# Mutating a minibinder against an ArsR-type helix-turn-helix protein

The target was an HTH arsR-type domain-containing protein from Lactobacillaceae.

Target sequence: MNHNCCPEEPNLTTRDLVTLEQAEQISQLFKILANPTRLRIIHALIKQESLSVSVLAEQIEMKPQAVSNQLQKLISDHIVTTQRSGNFIYYRIKDDCTALLLQRAWCLVEDTELIAKSEKIGALD

Starting minibinder sequence: NYYFEFENATNAVLFYLDLKAIFAADPELGAEFEAFADEVLSDPDLSDEERIQAFSDFYDRNQ

Computed backbone of the complex, before any changes:
């Protein structure tokens, strides 16, 4: 059975309108993800389950200090978790919902590009 | 800062960066770790391996 990232999946059409407090919490989550470097780190961890800071730094072509600063934010916000093995710390996505959210955001970006291309082709005709 | 901004950071610096990221979630422990790490990284008499061991000992006693 696939891991369930949400204990009770929301039905947005039947739930009450989001409260201001709930909207602030959701907004904060999007602010955490609204950073190209953090998205590349998250995607690398989705592709390879867990990675050390040195391997991450190499893959996203950044200095270890810069990657560590981003990881600090991701750990503090519960997006990433760690596991020690010897003198190495390995980083992994804490909750599969992060992977699903990135997947849907990427799909949305591609759908928007396809719609724009279809409109452009139609106009040329 | 002498222990970051290097392309070829030492293993002790890499381990320091890892622990910094972990302990930052607890402000009190994070501050304690940074004070400890400053002493370890600025001590010219410690080898890279001795620095790693000091960080390992700190991690073990604080988990």
């Amino acid at each position: 059975m696939n891991h369930n990232c949400c204990p009770e999946e929301p039905n947005l059409t039947t739930r009450d309108l989001v409260t201001l407090e709930q909207a602030e919490q959701i907004s904060q989550l999007f602010k955490i993800l609204a950073n190209p470097t953090r998205l590349r780190i998250i995607h690398a961890l989705i592709k390879q389950e867990s990675l050390s800071v040195s391997v991450l730094a190499e893959q996203i072509e950044m200095k270890p200090q810069a990657v560590s600063n981003q990881l600090q934010k991701l750990i503090s916000d519960h997006i990433v978790t760690t596991q020690r093995s010897g003198n190495f710390i390995y980083y992994r996505i804490k909750d599969d919902c992060t992977a699903l959210l990135l997947q849907r955001a990427w799909c949305l970006v591609e759908d928007t590009e396809l719609i724009a291309k279809s409109e452009k082709i139609g106009a040329l005709d | 800062n002498y222990y970051f901004e290097f392309e070829n950071a030492t293993n002790a610096v890499l381990f320091y960066l890892d622990l910094k990221a972990i302990f930052a979630a607890d402000p009190e422990l994070g501050a304690e770790f940074e004070a400890f790490a400053d002493e370890v990284l600025s001590d010219p008499d410690l080898s890279d391996e001795e620095r790693i061991q000091a960080f390992s000992d700190f991690y073990d006693r604080n988990q």

All structures, and all verdicts on whether a mutation strengthened, weakened or maintained binding, were computed rather than measured.

## 1. Ala21→Tyr

Ala21→Tyr, in the binder's first helix, was predicted to impair binding. The mutation replaced a methyl group with a large aromatic side chain, but neither the starting design nor this candidate could be placed reliably on the target, so no contact could account for the result. The starting design remained the current lead.

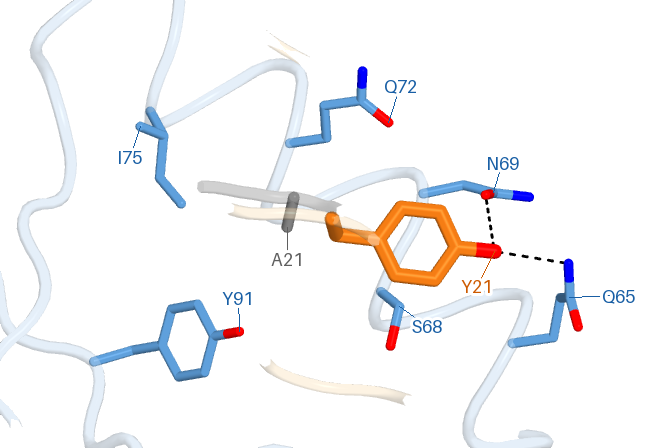
Ala21→Tyr is shown with the old side chain in gray, the new one in orange, and target residues Gln65, Ser68, Asn69, Gln72, Ile75 and Tyr91 in blue. These views use one predicted model apiece and draw its polar contacts as dashes; only those that persist from model to model count as bonds in the text.

## 2. Phe15→Leu

The candidate carrying Phe15→Leu underperformed the current lead in silico. This helix 1 position stayed hydrophobic but lost its ring and some volume. With the binding mode uncertain both before and after, the structures offered no explanation, and the phenylalanine was kept.

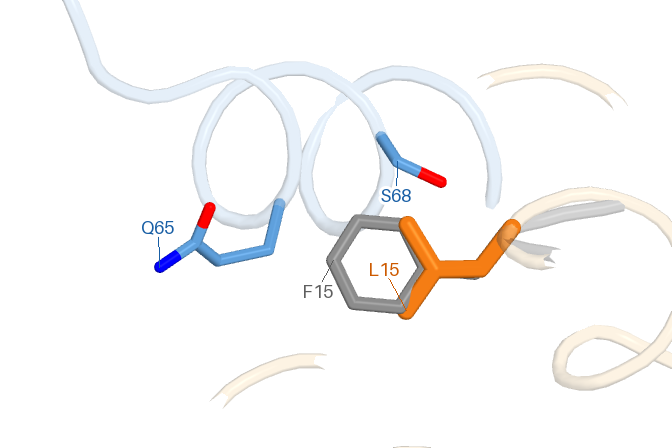
Phe15→Leu is shown with target Gln65 and Ser68, the old binder laid onto the new pose.

## 3. Asp18→Met and Asp60→Trp

Together, Asp18→Met in helix 1 and Asp60→Trp in helix 3 were computed to be unfavorable. Two carboxylates gave way to hydrophobic side chains, yet the binder still found no well-defined position on the target. The effect could not be assigned to either mutation, and both were dropped.

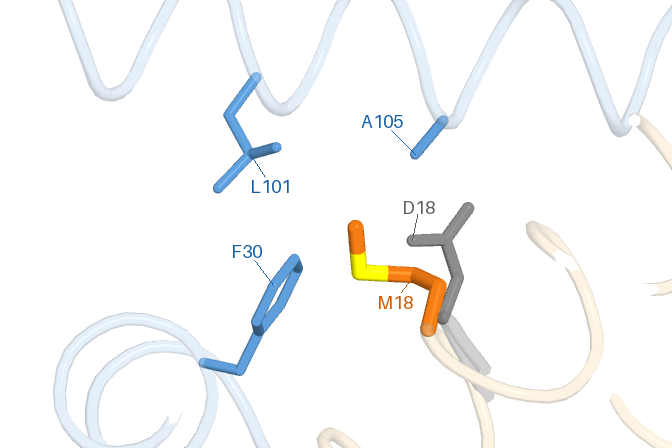
Asp18→Met is shown with target Phe30, Leu101 and Ala105, the old binder laid onto the new pose.

## 4. Ile22→Phe and Ala24→Lys

With Ile22→Phe and Ala24→Lys, predicted binding was reduced. Both enlarged side chains on helix 1, one adding a ring and the other a positive charge. The complex remained too uncertain to show whether either was at fault on its own, and the current lead stood.

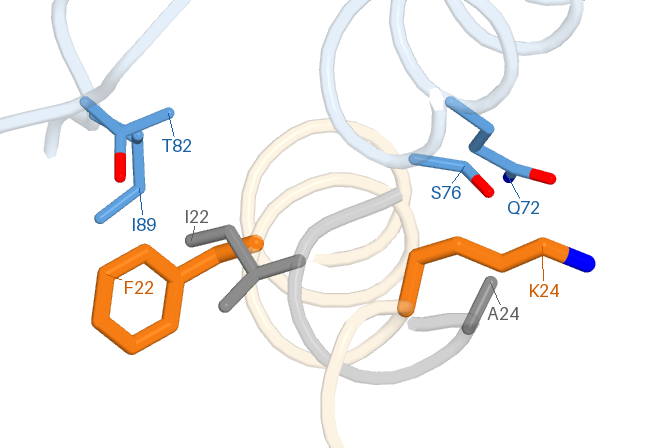
Ile22→Phe and Ala24→Lys appear with target Gln72, Ser76, Thr82 and Ile89.

## 5. Asp18→Gln

Asp18→Gln was predicted to impair binding. Glutamine kept this helix 1 position polar while removing its charge and adding a methylene. The result suggested that the charge or short reach of aspartate mattered, although there were no trustworthy contacts to support that reading. The binder kept Asp18.

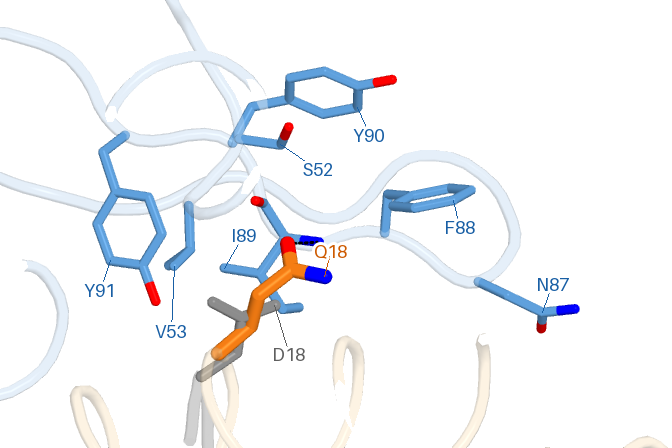
Asp18→Gln is drawn with target Ser52, Val53, Asn87, Phe88, Ile89, Tyr90 and Tyr91.

## 6. Tyr59→Phe

Tyr59→Phe left predicted binding essentially unchanged. This helix 3 mutation removed only the ring hydroxyl. Since neither version docked convincingly, the tie said little about what that hydroxyl might do in a formed interface, and the starting design continued as the current lead.

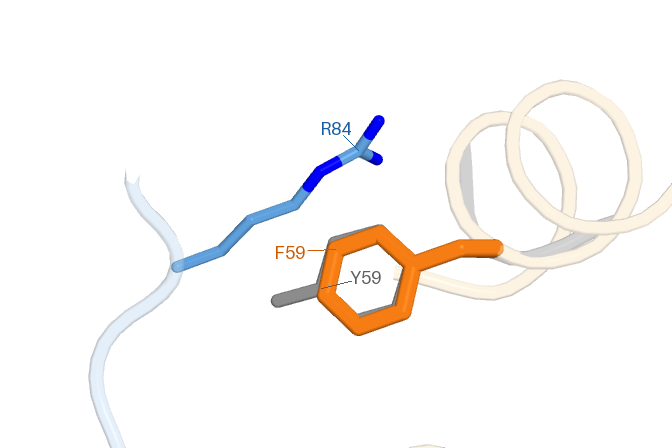
Tyr59→Phe is shown with target Arg84.

## 7. Ala25→Val

Ala25→Val was predicted to improve binding, and the candidate became the current lead. Where the alanine version had no reliable placement, this one adopted a defined pose, with Val25 on helix 1 resting against target Ser76. Valine's two extra methyl groups may have supplied enough surface to help seat that end of the helix, though so small a contact hardly explained the whole change.

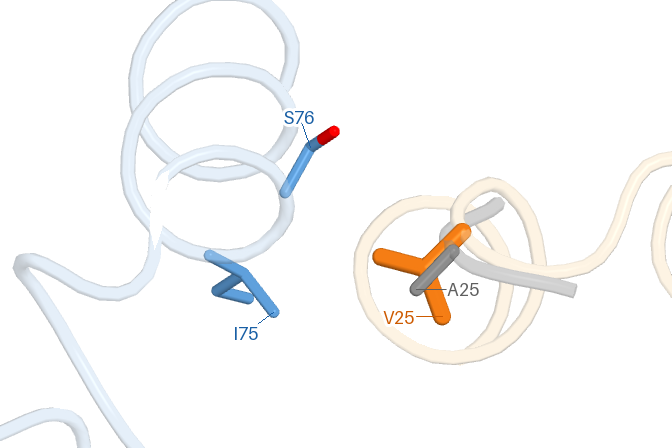
Ala25→Val appears with target Ile75 and Ser76.

## 8. Ser56→Arg

Ser56→Arg was computed to be strongly unfavorable. In the current lead, Ser56 on helix 3 formed a hydrogen bond with target Arg84; after the mutation, the binder no longer had a dependable pose. A long cationic side chain beside the target's guanidinium probably brought both crowding and repulsion to a place that had suited a small hydroxyl. Serine was retained.

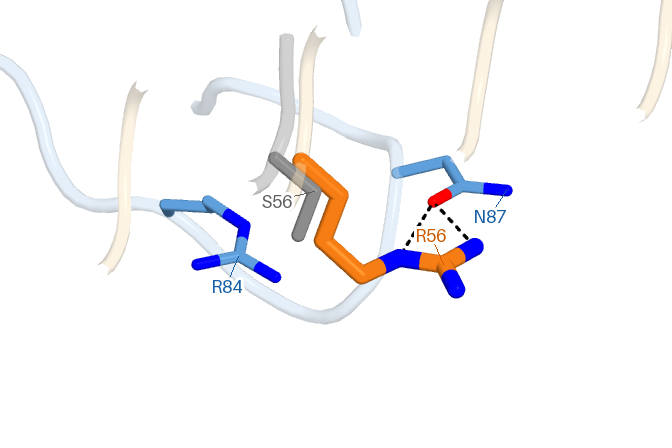
Ser56→Arg is drawn with target Arg84 and Asn87.

## 9. Leu14→Ile

The Leu14→Ile candidate outperformed the current lead in silico and replaced it, carrying Val25 along. Both leucine and isoleucine at this helix 1 position lay against target Pro64, whose ring offers a nonpolar surface to an aliphatic partner. Moving the branch point closer to the backbone may have improved the fit, but the contact partner was the same and did not itself explain the gain.

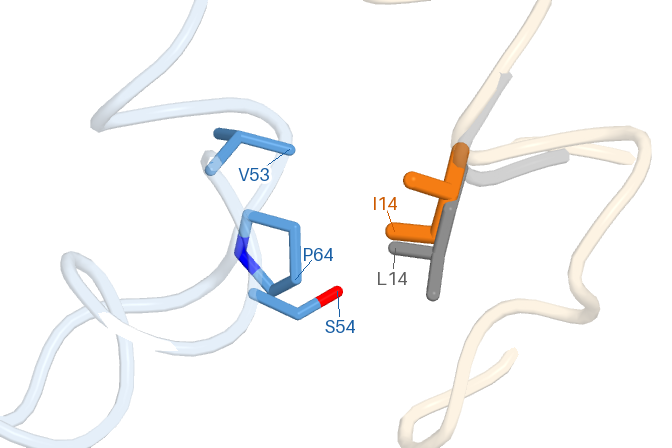
Leu14→Ile is shown with target Val53, Ser54 and Pro64.

## 10. Phe6→Tyr

Predicted binding was reduced by Phe6→Tyr. Phe6, in a binder loop ahead of helix 1, had made no persistent contact with the target, and the tyrosine only grazed target Pro64. That marginal contact gave no clear reason for the loss; the added hydroxyl may instead have been awkward for the binder's own packing. The mutation was discarded.

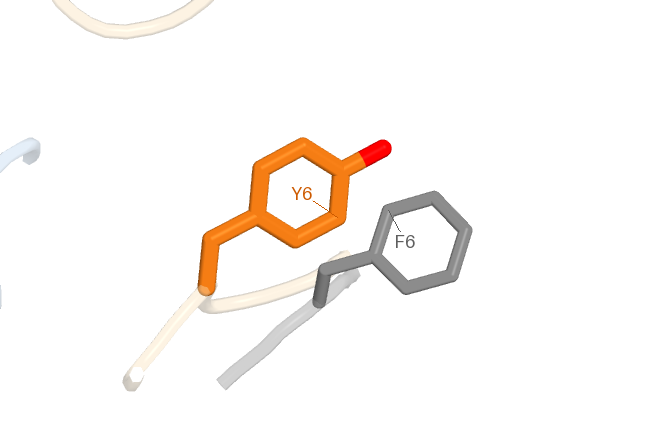
Phe6→Tyr is shown with no target residue close enough to be drawn.

## 11. Phe15→Val and Leu17→Tyr

Combining Phe15→Val with Leu17→Tyr was predicted to impair binding severely. In the current lead, these helix 1 residues covered different parts of the site. Phe15 leaned on target Asn87 and Ile89, while Leu17 fitted against target Pro64, Gln65 and Ser68 and made a backbone hydrogen bond to that serine.

The double mutant could not be positioned with any certainty. Valine may have been too short to reach the first patch, or tyrosine too large for the second, but the two effects could not be separated. Neither mutation was kept.

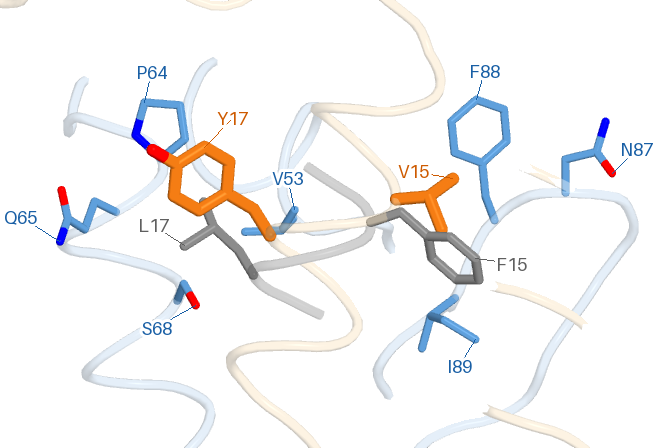
Leu17→Tyr and Phe15→Val appear with target Val53, Pro64, Gln65, Ser68, Asn87, Phe88 and Ile89.

## 12. Tyr59→Trp

Tyr59→Trp was computed to be favorable and joined Ile14 and Val25 in the current lead. The tyrosine had lain against target Arg84; tryptophan preserved that contact and also reached target Ile89. An indole presents a broad face to an arginine side chain, and its extra area plausibly let it span both strand residues. The salt bridge between binder Asp60 and target Arg84 disappeared, which suggested that the wider packing was worth more here than that ion pair.

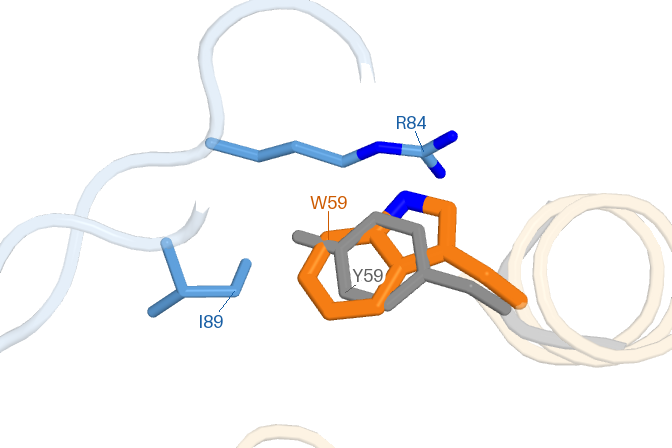
Tyr59→Trp is drawn with target Arg84 and Ile89.

## 13. Asp18→Tyr and Ala24→Gly

The candidate with Asp18→Tyr and Ala24→Gly underperformed by a wide margin in silico. Binder Asp18 had sat against target Ile89 and Tyr91, hydrogen bonding to the latter, and binder Ala24 had touched target Gln72. With both replaced, no credible binding mode remained.

A bulky tyrosine probably could not reproduce the short polar contact of aspartate, in keeping with the earlier result for glutamine. Glycine, meanwhile, removed a contacting methyl group and may have loosened helix 1. Either could have contributed, and the current lead was left as it was.

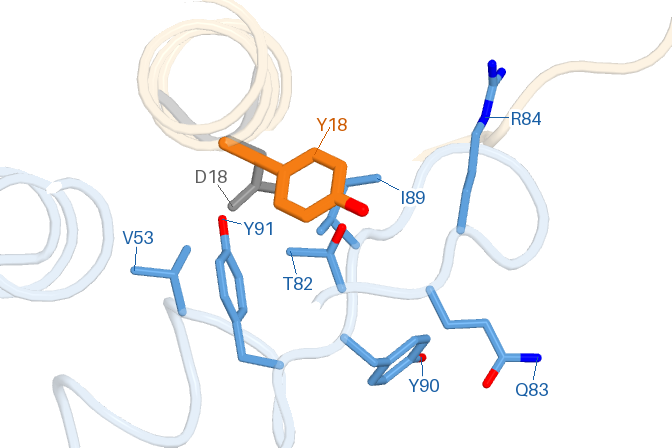
Asp18→Tyr is shown with target Val53, Thr82, Gln83, Arg84, Ile89, Tyr90 and Tyr91, the variant laid onto the earlier design's pose.

## 14. Ala9→Pro and Lys20→Arg

With Ala9→Pro and Lys20→Arg, predicted binding was improved, and both passed into the current lead. Ala9, in the loop preceding helix 1, had no lasting target contact, whereas proline met the ring of target Pro64. On helix 1, Lys20 had only brushed target Gln72, but arginine formed hydrogen bonds with target Ser68 and Asn69.

Proline may have stiffened the loop as well as adding nonpolar contact, and a guanidinium is well shaped to donate hydrogen bonds to neighboring polar groups. Neither mutation was tried alone, so the credit belonged to the pair. The gain came even though binder Trp59 lost its contact with target Ile89.

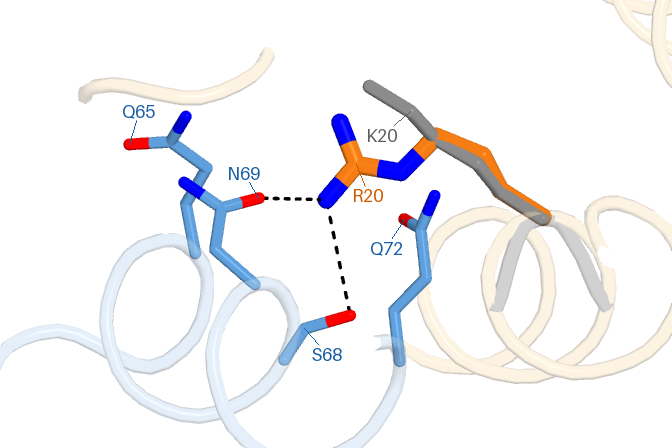
Lys20→Arg appears with target Gln65, Ser68, Asn69 and Gln72.

## 15. Ser56→Tyr

Ser56→Tyr sharply reduced predicted binding. The serine's hydrogen bond to target Arg84 was lost, and the tyrosine instead lay against target Asn87 and hydrogen bonded to its backbone. Elsewhere, binder Asp18 gained packing with target Val53 and a hydrogen bond to its backbone, and binder Arg20 came against target Gln72. However, binder Pro9, Ile14 and Phe15 lost their contacts with target Pro64, Val53 and Asn87, respectively.

Such widespread changes suggested that the ring had shifted the binder on the target, at a cost the new contacts did not repay. As with arginine, a large side chain seemed poorly suited to this position, and the current lead kept Ser56.

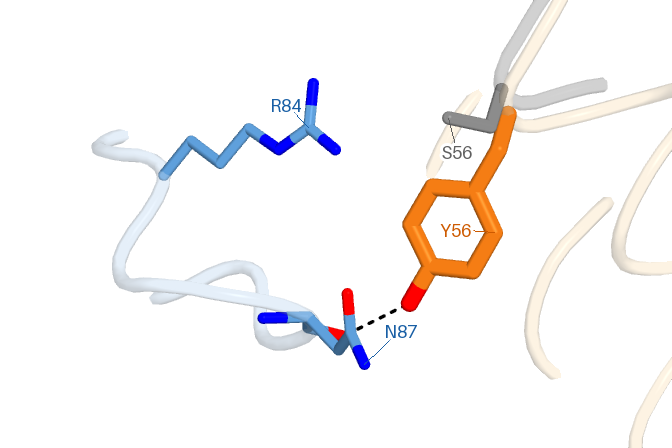
Ser56→Tyr is drawn with target Arg84 and Asn87.

## 16. Phe15→Leu

Phe15→Leu, this time made in the current lead with its accumulated mutations, was computed to be unfavorable and was not adopted. Phenylalanine had touched both target Asn87 and Ile89, while leucine reached only Asn87. On the binder's third helix, Ser56 gained a hydrogen bond to target Asn87, Trp59 regained target Ile89, and Asp60 recovered its salt bridge with target Arg84. These additions apparently did not make up for the ring's coverage of Ile89.

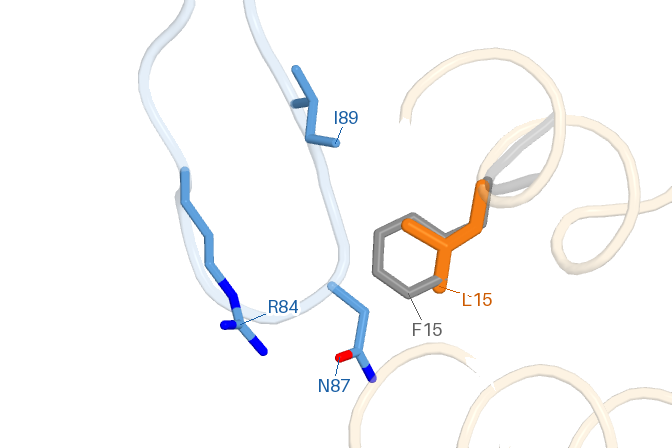
Phe15→Leu is shown with target Arg84, Asn87 and Ile89.

## The resulting design and what the target favors

The best design was candidate 14, which carried Ala9→Pro, Leu14→Ile, Lys20→Arg, Ala25→Val and Tyr59→Trp. It far outperformed the starting design in silico, and its interface was modelled with confidence.

Final sequence: NYYFEFENPTNAVIFYLDLRAIFAVDPELGAEFEAFADEVLSDPDLSDEERIQAFSDFWDRNQ

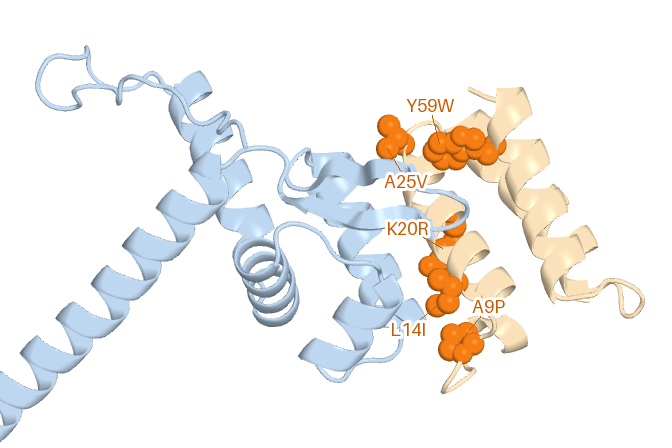
The whole final complex is shown with the target in pale blue, the binder in pale orange, and the side chains that differ from the start as orange spheres.

The predictions favored a binder whose first helix carried most of the interface, with nonpolar side chains gathered around target Pro64. Binder Pro9, Ile14 and Leu17 all met that ring, with Ile14 extending to target Val53 and Leu17 to target Gln65 and Ser68; binder Phe4 also touched Gln65. Farther along the same target helix, Ser68 and Asn69 took hydrogen bonds from binder Arg20, while Gln72 lay against the binder's small Ala21 and Ala24. Valine was preferred to alanine at binder position 25, although its contact with target Ser76 was not among those of the final interface.

Against the target's strands and adjoining loop, the models favored an aromatic ring at binder position 15, covering target Asn87 and Ile89, and a short acidic side chain at position 18, hydrogen bonded to target Tyr91. Binder Ile22 added aliphatic packing against target Thr82 and Ile89, as Ile52 did against target Asn87. Target Arg84 was best served by a small hydroxyl at binder position 56 and a broad indole at position 59.

The predictions argued against bulky side chains at binder position 56, a smaller aliphatic one at position 15, replacing Asp18, and adding a hydroxyl to Phe6. They also showed that extra hydrogen bonds or salt bridges could accompany a loss in computed binding, so the safer additions appeared to be those that left the packing of helix 1 intact.